Student: What is the target, and where does the binder sit?

Tutor: It is the tellurite resistance protein TerB from Flavobacteriaceae, possibly just one domain of it. A nanobody sits against a largely helical surface with adjoining loops. Every structure and binding effect here is a model's prediction, not an experimental finding.

Student: I'll number each chain sequentially, without an antibody scheme.

The target is: MKSNENHWSKTELQIYILLLCANADSIETEEEMELIKSKTNMQTLKKLYNEYTGDSEDERLEKISKNLQFHDFTHMELMEFREEINEVFHADKKFTMMERNLDRILDNIIY

The starting nanobody is: QVQLQESGGGLVQAGGSLRLSCAASGRTSNLNSMGWFRQAPGKEREFVTAINWDGDTTNYADSVKGRFTISRDNAKNTAYLQMNSLKPEDTAVYYCAGNGFLINTREKFYRYWGQGTQVTVSS

Co-folded model of the target and the binder:
Amino acid sequence: MKSNENHWSKTELQIYILLLCANADSIETEEEMELIKSKTNMQTLKKLYNEYTGDSEDERLEKISKNLQFHDFTHMELMEFREEINEVFHADKKFTMMERNLDRILDNIIY
Amino acid sequence: QVQLQESGGGLVQAGGSLRLSCAASGRTSNLNSMGWFRQAPGKEREFVTAINWDGDTTNYADSVKGRFTISRDNAKNTAYLQMNSLKPEDTAVYYCAGNGFLINTREKFYRYWGQGTQVTVSS
């Protein structure tokens, strides 16, 4: 039996990815956290933040990949998702250290 | 693709109420949030409210808090905007908008748009 007990909703998956991006350089900012707080409720955010901080880097990437596959995202949906992340985090200044791994995960789901 | 269709607009006296509906059709699995924007004559389109599709998280513009309530019926793929205590400044074309990502107050992040429904509040 596959471990289906750890499947996030689409909302939870998207919040978890934002947490990963906000902490890509091990420095989360108040602006980034306020933006994330505006997109979900405190109960969901607290749950995912606790899970995120308890996960290793490898566990985080594996969970994201599994949940992207589970939710059957189309190519178009994944491109829209990437665009929204890039708008939030400015790829040149903040996102660079995580960009390759996240891009590989998203590209693997697309193709 | 997702198609959005508003209904429920009209003329109402100040202090009155209206309920707008936004029915989504097509590939509705593309939606993770829906919201309402409005545009008064001569003004830029502005955020009114939005709701996450599967989490009930909502956001309201300050100008409508306490008067407007967004809700959804996932079985019908429909979002609702209950507008109470309407004021003449609420007069606008109201647009339903949809996004495959989380709620956002900026219209640039909404990919799917309805045609708009007129709400006119007389003094």

Does R27S/F109P make it a weaker binder?

Tutor: Yes, far weaker, by prediction. The binder's Arg27 in CDR1 rests against target Thr74, and its Phe109 in CDR3 against Glu84 and Glu87. The variant has no reliable placement, and neither substitution can be blamed alone.

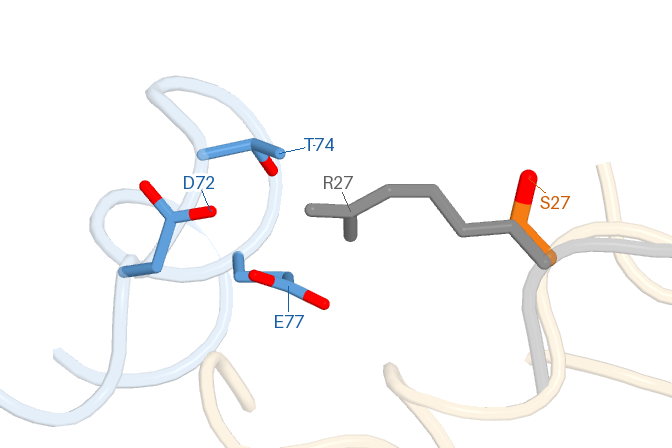
R27S overlaid on the earlier pose near Asp72, Thr74 and Glu77, with the old side chain gray, the new one orange and target residues blue. Only one of the repeated predictions is pictured each time, with dashes for its possible hydrogen bonds; only those that persist from model to model count as bonds in the text.

Student: Is S29L an improvement?

Tutor: No, a large predicted regression. Ser29 in CDR1 hydrogen-bonds through its backbone to target Lys10. With leucine the pose becomes uncertain, perhaps because its bulk disturbs the loop.

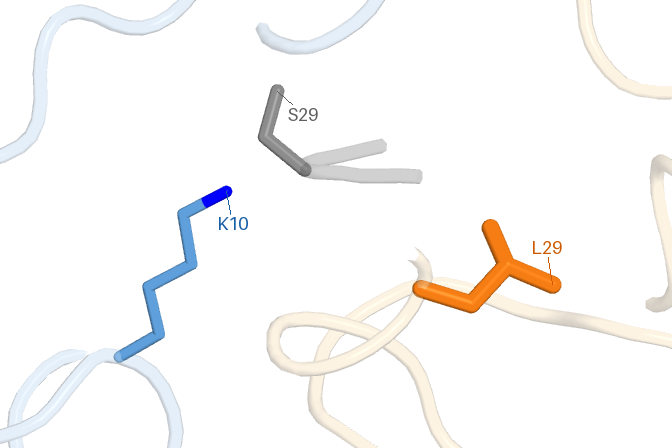
S29L overlaid on the earlier pose beside target Lys10.

Student: Would ordering N32G give me a better binder?

Tutor: No, a worse one is expected. Asn32 in CDR1 hydrogen-bonds to target Thr11 and Gln14. Glycine has no side chain to do that, and no dependable pose emerges.

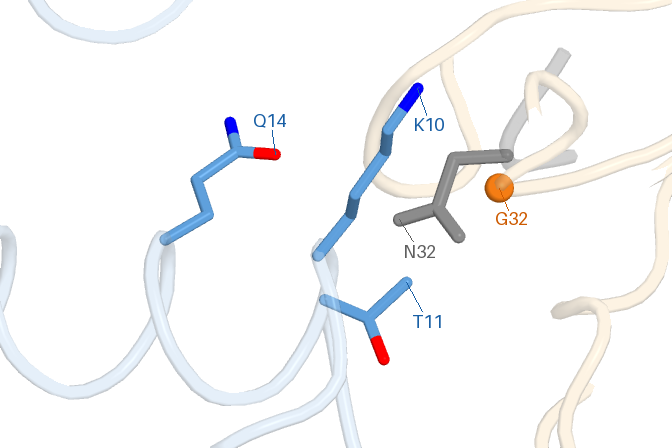
N32G with target Lys10, Thr11 and Gln14.

Student: Does G55Q/F101L lose or gain affinity?

Tutor: It gains predicted affinity and becomes the parent sequence, the design that further substitutions build on. In CDR2, Gly55 only grazes target Asn41, whereas glutamine reaches Thr11 and hydrogen-bonds to Thr40 and Thr44. In CDR3, Leu101 keeps phenylalanine's contacts with target Gln14 and Phe81 but trades Leu18 and Glu84 for Glu77 and Glu80. This step cannot divide the credit.

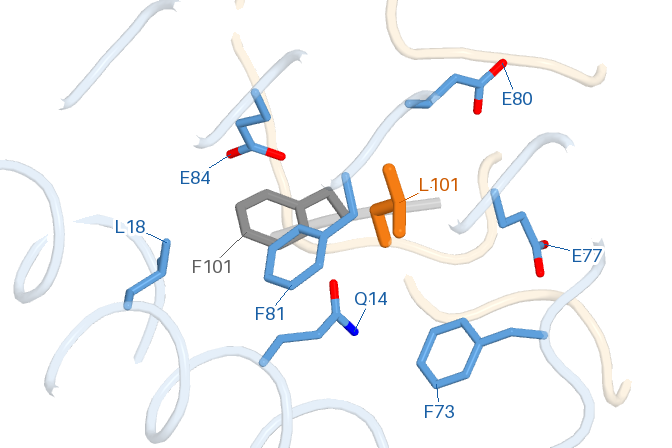
F101L amid target residues including Gln14, Glu77, Glu80 and Phe81.

Student: Does N52R weaken binding?

Tutor: Yes, greatly, in the model. Asn52 in CDR2 hydrogen-bonds to the backbone of target Lys39. Arginine leaves the pose unresolved, possibly being too long, or repelled by that lysine.

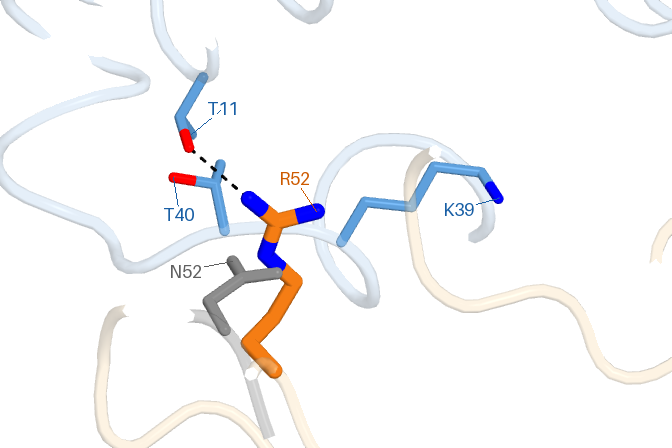
N52R with target Thr11, Lys39 and Thr40.

Student: Does D54E improve things?

Tutor: Yes, a large predicted improvement, and it joins the parent sequence. In CDR2, Asp54 hydrogen-bonds only to target Thr11 at this stage. Glutamate bonds to Ser9, Thr11 and the backbone of Lys10 and Thr11. Its extra carbon probably brings the carboxylate to the start of that helix, where exposed backbone NH groups welcome negative charge. The binder's Asn30, Asn32 and Gln55 also gain hydrogen bonds.

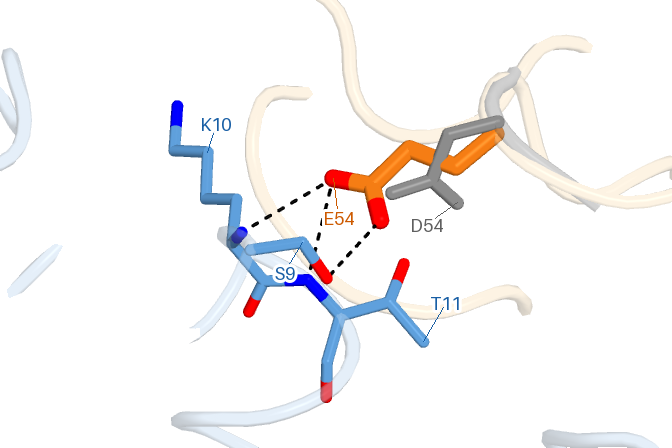
D54E with target Ser9, Lys10 and Thr11.

Student: Would T57E be a better binder to order?

Tutor: No, it is predicted to be much worse. Thr57 in CDR2 leans on target Thr40 and hydrogen-bonds to the Asn41 backbone. Glutamate touches both residues but loses that bond, and the binder's Gln55 loses its own bond to the same backbone. A short hydroxyl side chain seems to fit better.

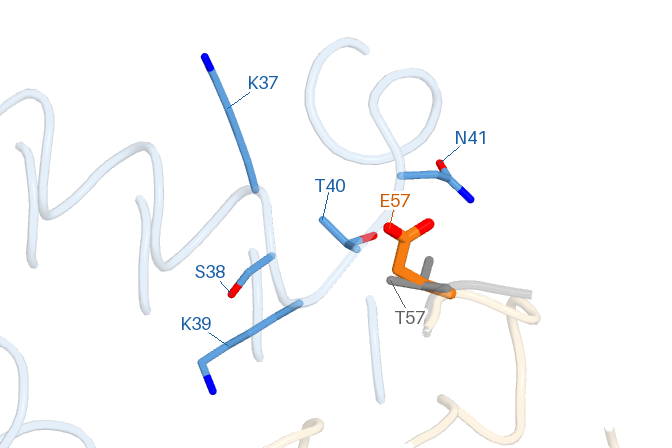
T57E beside the target stretch from Lys37 to Asn41.

Student: Does I103N gain or lose affinity?

Tutor: It loses a great deal of predicted affinity. Ile103 in CDR3 makes a backbone hydrogen bond to target Lys39 and also lies against it. Asparagine keeps only the bond, which suggests that nonpolar contact with the lysine's carbon chain matters.

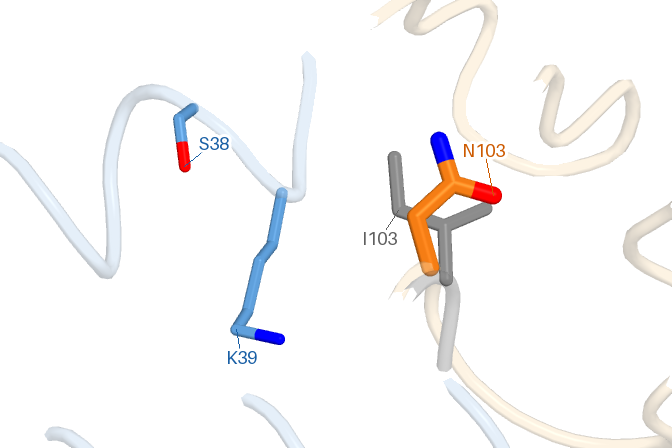
I103N with target Ser38 and Lys39.

Student: Is E54D/T57I a weaker binder?

Tutor: Yes, weaker in the prediction. Asp54 keeps its bonds to target Lys10 and Thr11 but misses Ser9. Ile57 touches target Thr40 and Asn41 but has no hydroxyl, and the backbone bond goes. Aspartate has already trailed glutamate, so isoleucine's own effect is unclear.

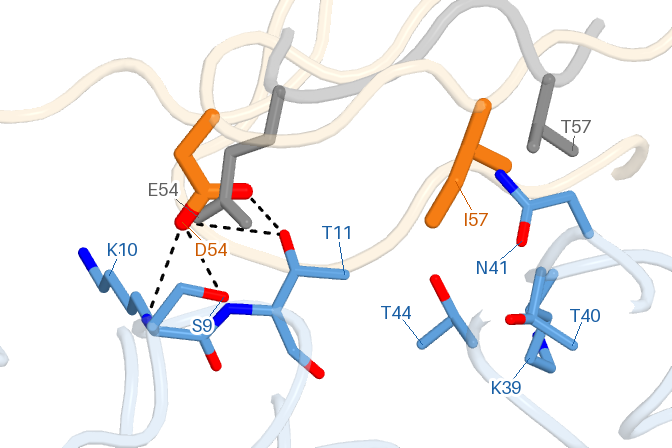
E54D/T57I with target Ser9 to Thr11, Lys39 to Asn41, and Thr44.

Student: Is L102S an improvement?

Tutor: No, a steep computed regression. Leu102 in CDR3 nestles among target Thr11, Gln14, Ile15 and Lys39, with a backbone bond to Gln14. Serine is probably too small and polar to fill that space, and the binder finds no settled position.

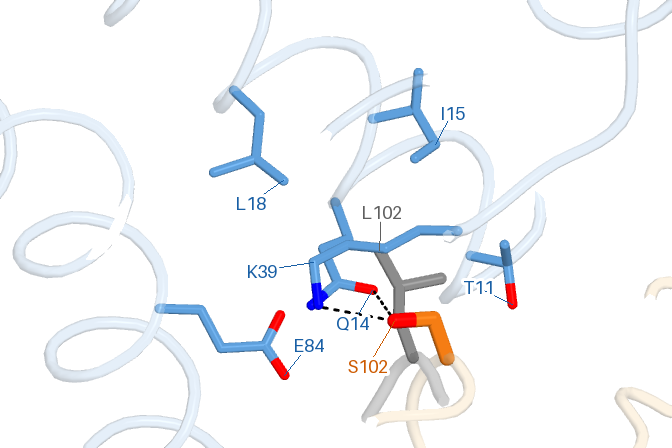
L102S amid target residues including Thr11, Gln14, Ile15 and Lys39.

Student: Would R27A/G100L get me a better binder?

Tutor: No, a worse one, the model says. Alanine gives up the salt bridge that Arg27 now makes with target Asp72. In CDR3, Gly100 bonds through its backbone to target Lys10 and Glu77; leucine instead touches Met76 and Glu77 and bonds to Glu80. Either the lost charge or the shifted backbone bonds could be responsible.

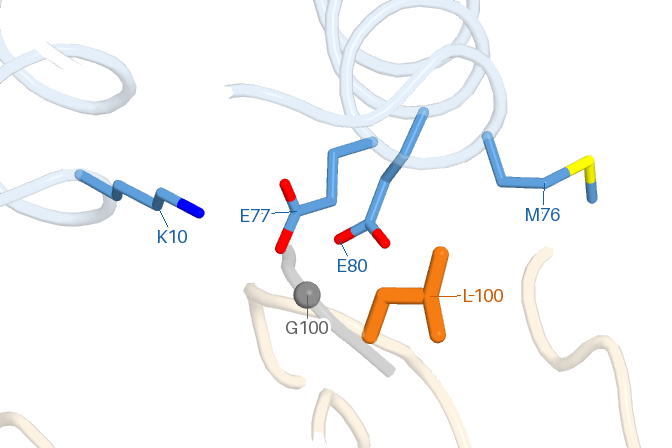
G100L with target Lys10, Met76, Glu77 and Glu80.

Student: Which way does affinity move with L101I/L102I?

Tutor: Sharply down, as predicted by the model. Ile101 keeps leucine's contacts with target Phe73, Glu77, Glu80 and Phe81, and adds Lys10. Ile102 loses target Ile15 and the Gln14 backbone bond while picking up Glu84, and both isoleucines bond through their backbones to Glu80. Branching closer to the backbone may reshape the loop, though the two effects are inseparable here.

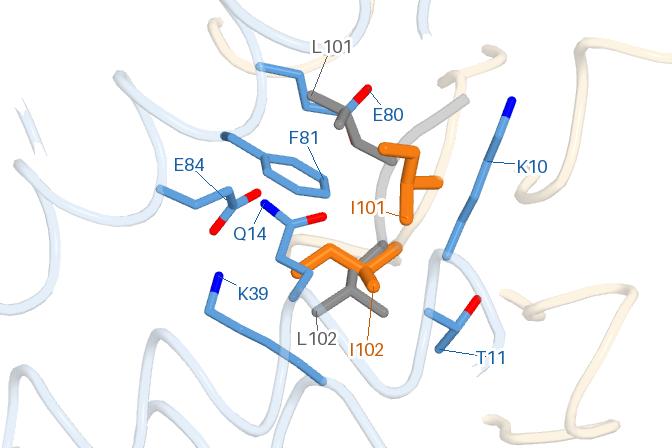
L101I/L102I amid target residues including Gln14, Lys39, Glu80 and Phe81.

Student: Does Q55L make binding weaker?

Tutor: Yes, weaker binding is expected. Gln55 hydrogen-bonds to target Thr40, Thr44 and the Asn41 backbone, while leucine merely rests against Thr11 and Thr40. That suggests the amide matters, beyond simply filling space.

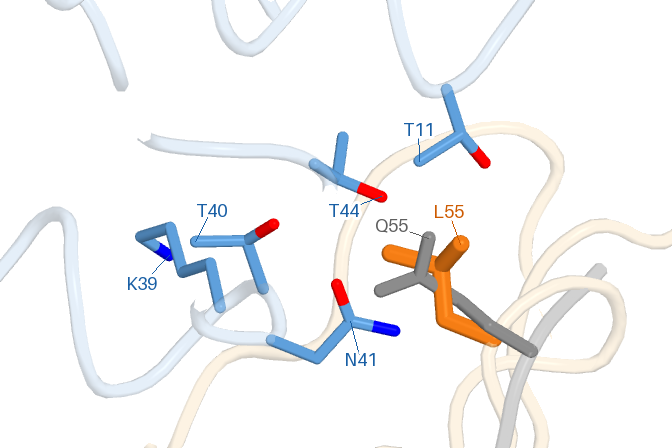
Q55L with target Thr11, Lys39, Thr40, Asn41 and Thr44.

Student: Does I103E represent an improvement?

Tutor: No, a predicted regression. Glutamate keeps the backbone bond to target Lys39 but loses isoleucine's snug contact, and no salt bridge forms despite the opposite charges. As with asparagine, a polar group appears to be a poor replacement.

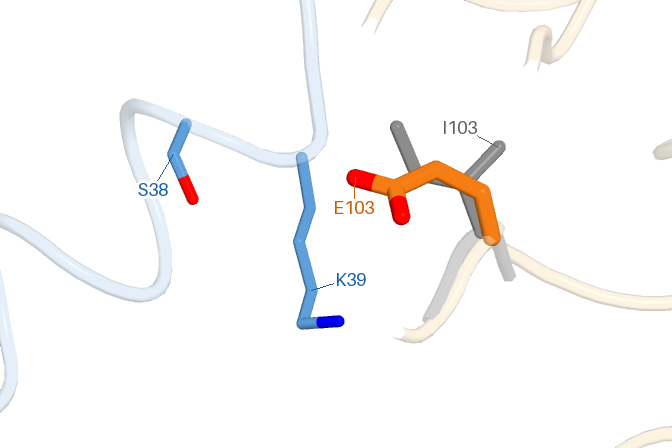
I103E with target Ser38 and Lys39.

Student: Would ordering R106K/R111Y give me a better binder?

Tutor: No, a worse one is predicted. These CDR3 arginines form salt bridges, Arg106 with target Glu87 and Arg111 with Glu80. Lys106 hardly reaches Glu87. Tyr111 lies against target Met76, Glu77 and Glu80 and hydrogen-bonds to Glu77, but carries no charge. Losing both bridges to this acidic helix plausibly outweighs the new contacts.

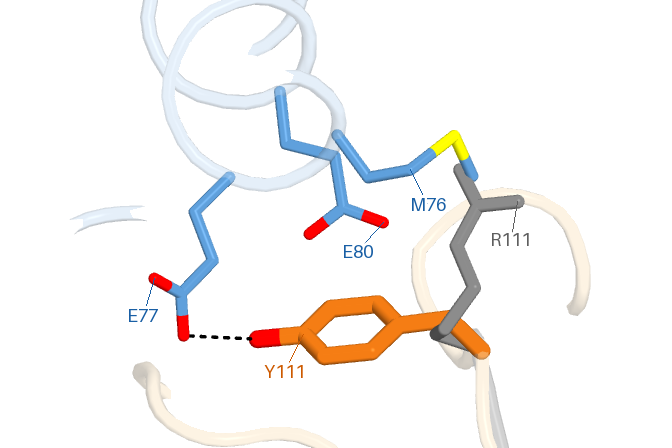
R111Y with target Met76, Glu77 and Glu80.

Student: Does L102Q lose or gain affinity?

Tutor: It loses heavily in the prediction, with no trustworthy pose. Glutamine is near leucine in size, so its polar amide is the likely misfit in leucine's place beside target Ile15.

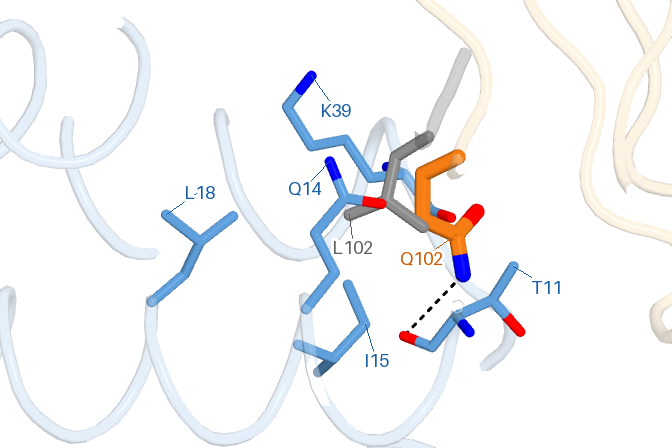
L102Q with target Thr11, Gln14, Ile15, Leu18 and Lys39.

Student: Is L102W a weaker binder?

Tutor: Yes, far weaker as modelled. Tryptophan keeps target Gln14 and Lys39, reaches Leu18 and Phe81, and hydrogen-bonds to Glu84, but abandons Thr11 and Ile15. The binder's Asn32 and Gln55 each lose a hydrogen bond too. The big ring may unseat its neighbours, so hydrophobicity alone seems insufficient.

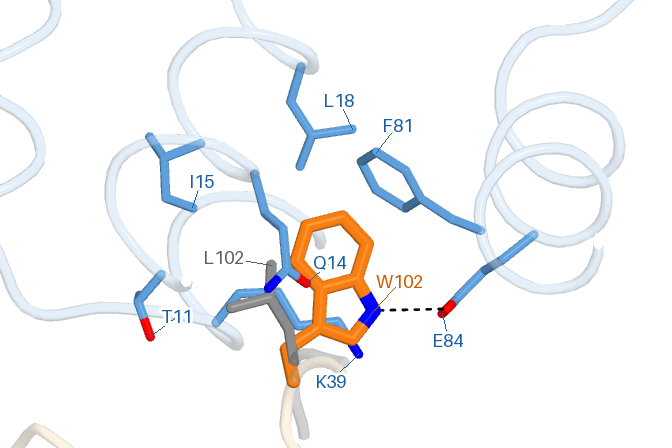
L102W amid target residues including Gln14, Leu18, Phe81 and Glu84.

Student: Does N99T improve binding?

Tutor: Yes, a predicted improvement, and it is kept. In the parent sequence, Asn99 in CDR3 has no lasting target contact, and threonine only brushes target Glu77. The adjacent Gly100 switches a backbone bond from target Lys10 to Gln14. Threonine may subtly reposition the loop, but the contacts don't really explain the gain.

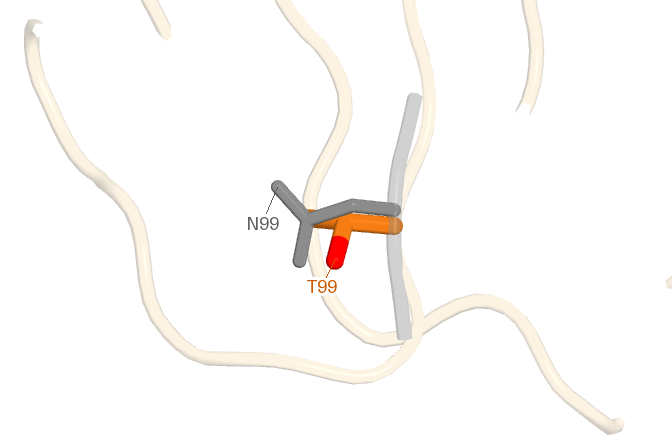
N99T, with no target residue near enough to draw.

Student: Which design is best overall?

Tutor: The one carrying D54E/G55Q/N99T/F101L. It is predicted to bind far better than the start, with a confidently modelled interface.

Its sequence is: QVQLQESGGGLVQAGGSLRLSCAASGRTSNLNSMGWFRQAPGKEREFVTAINWEQDTTNYADSVKGRFTISRDNAKNTAYLQMNSLKPEDTAVYYCAGTGLLINTREKFYRYWGQGTQVTVSS

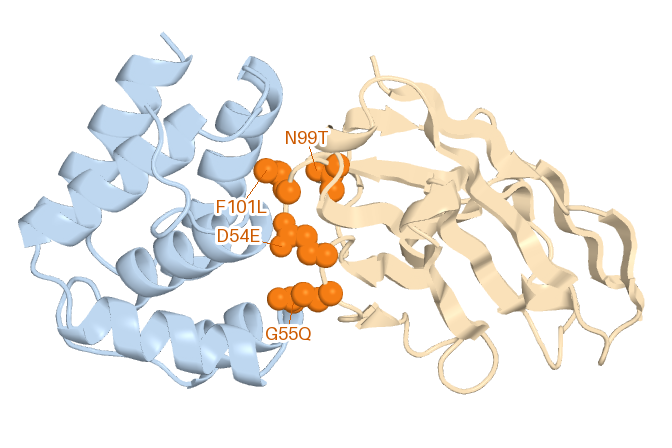
The final complex, with the target pale blue, the binder pale orange and the changed side chains as orange spheres.

Student: So what does this target want from a binder?

Tutor: The predictions favor precisely sized polar groups around a nonpolar core. On the binder's polar side, that means Glu54 reaching target Ser9 to Thr11, Gln55 and Thr57 hydrogen-bonding around Thr40 and Asn41, and asparagines at 32 and 52 near Thr11.

In the binder's CDR3, they favor Leu102 beside target Ile15 and Ile103 against Lys39, with threonine at 99. Leu101 near target Phe81, and Arg106 and Arg111 facing the acidic helix, belong to the preferred design, though they are only changed alongside other positions.

They argue against bulk at binder positions 29 and 52, glycine at 32, aspartate at 54, leucine at 55, glutamate at 57, polar side chains at 102 or 103, and an oversized ring at 102. New contacts alone are no promise of better predicted binding when they displace existing ones.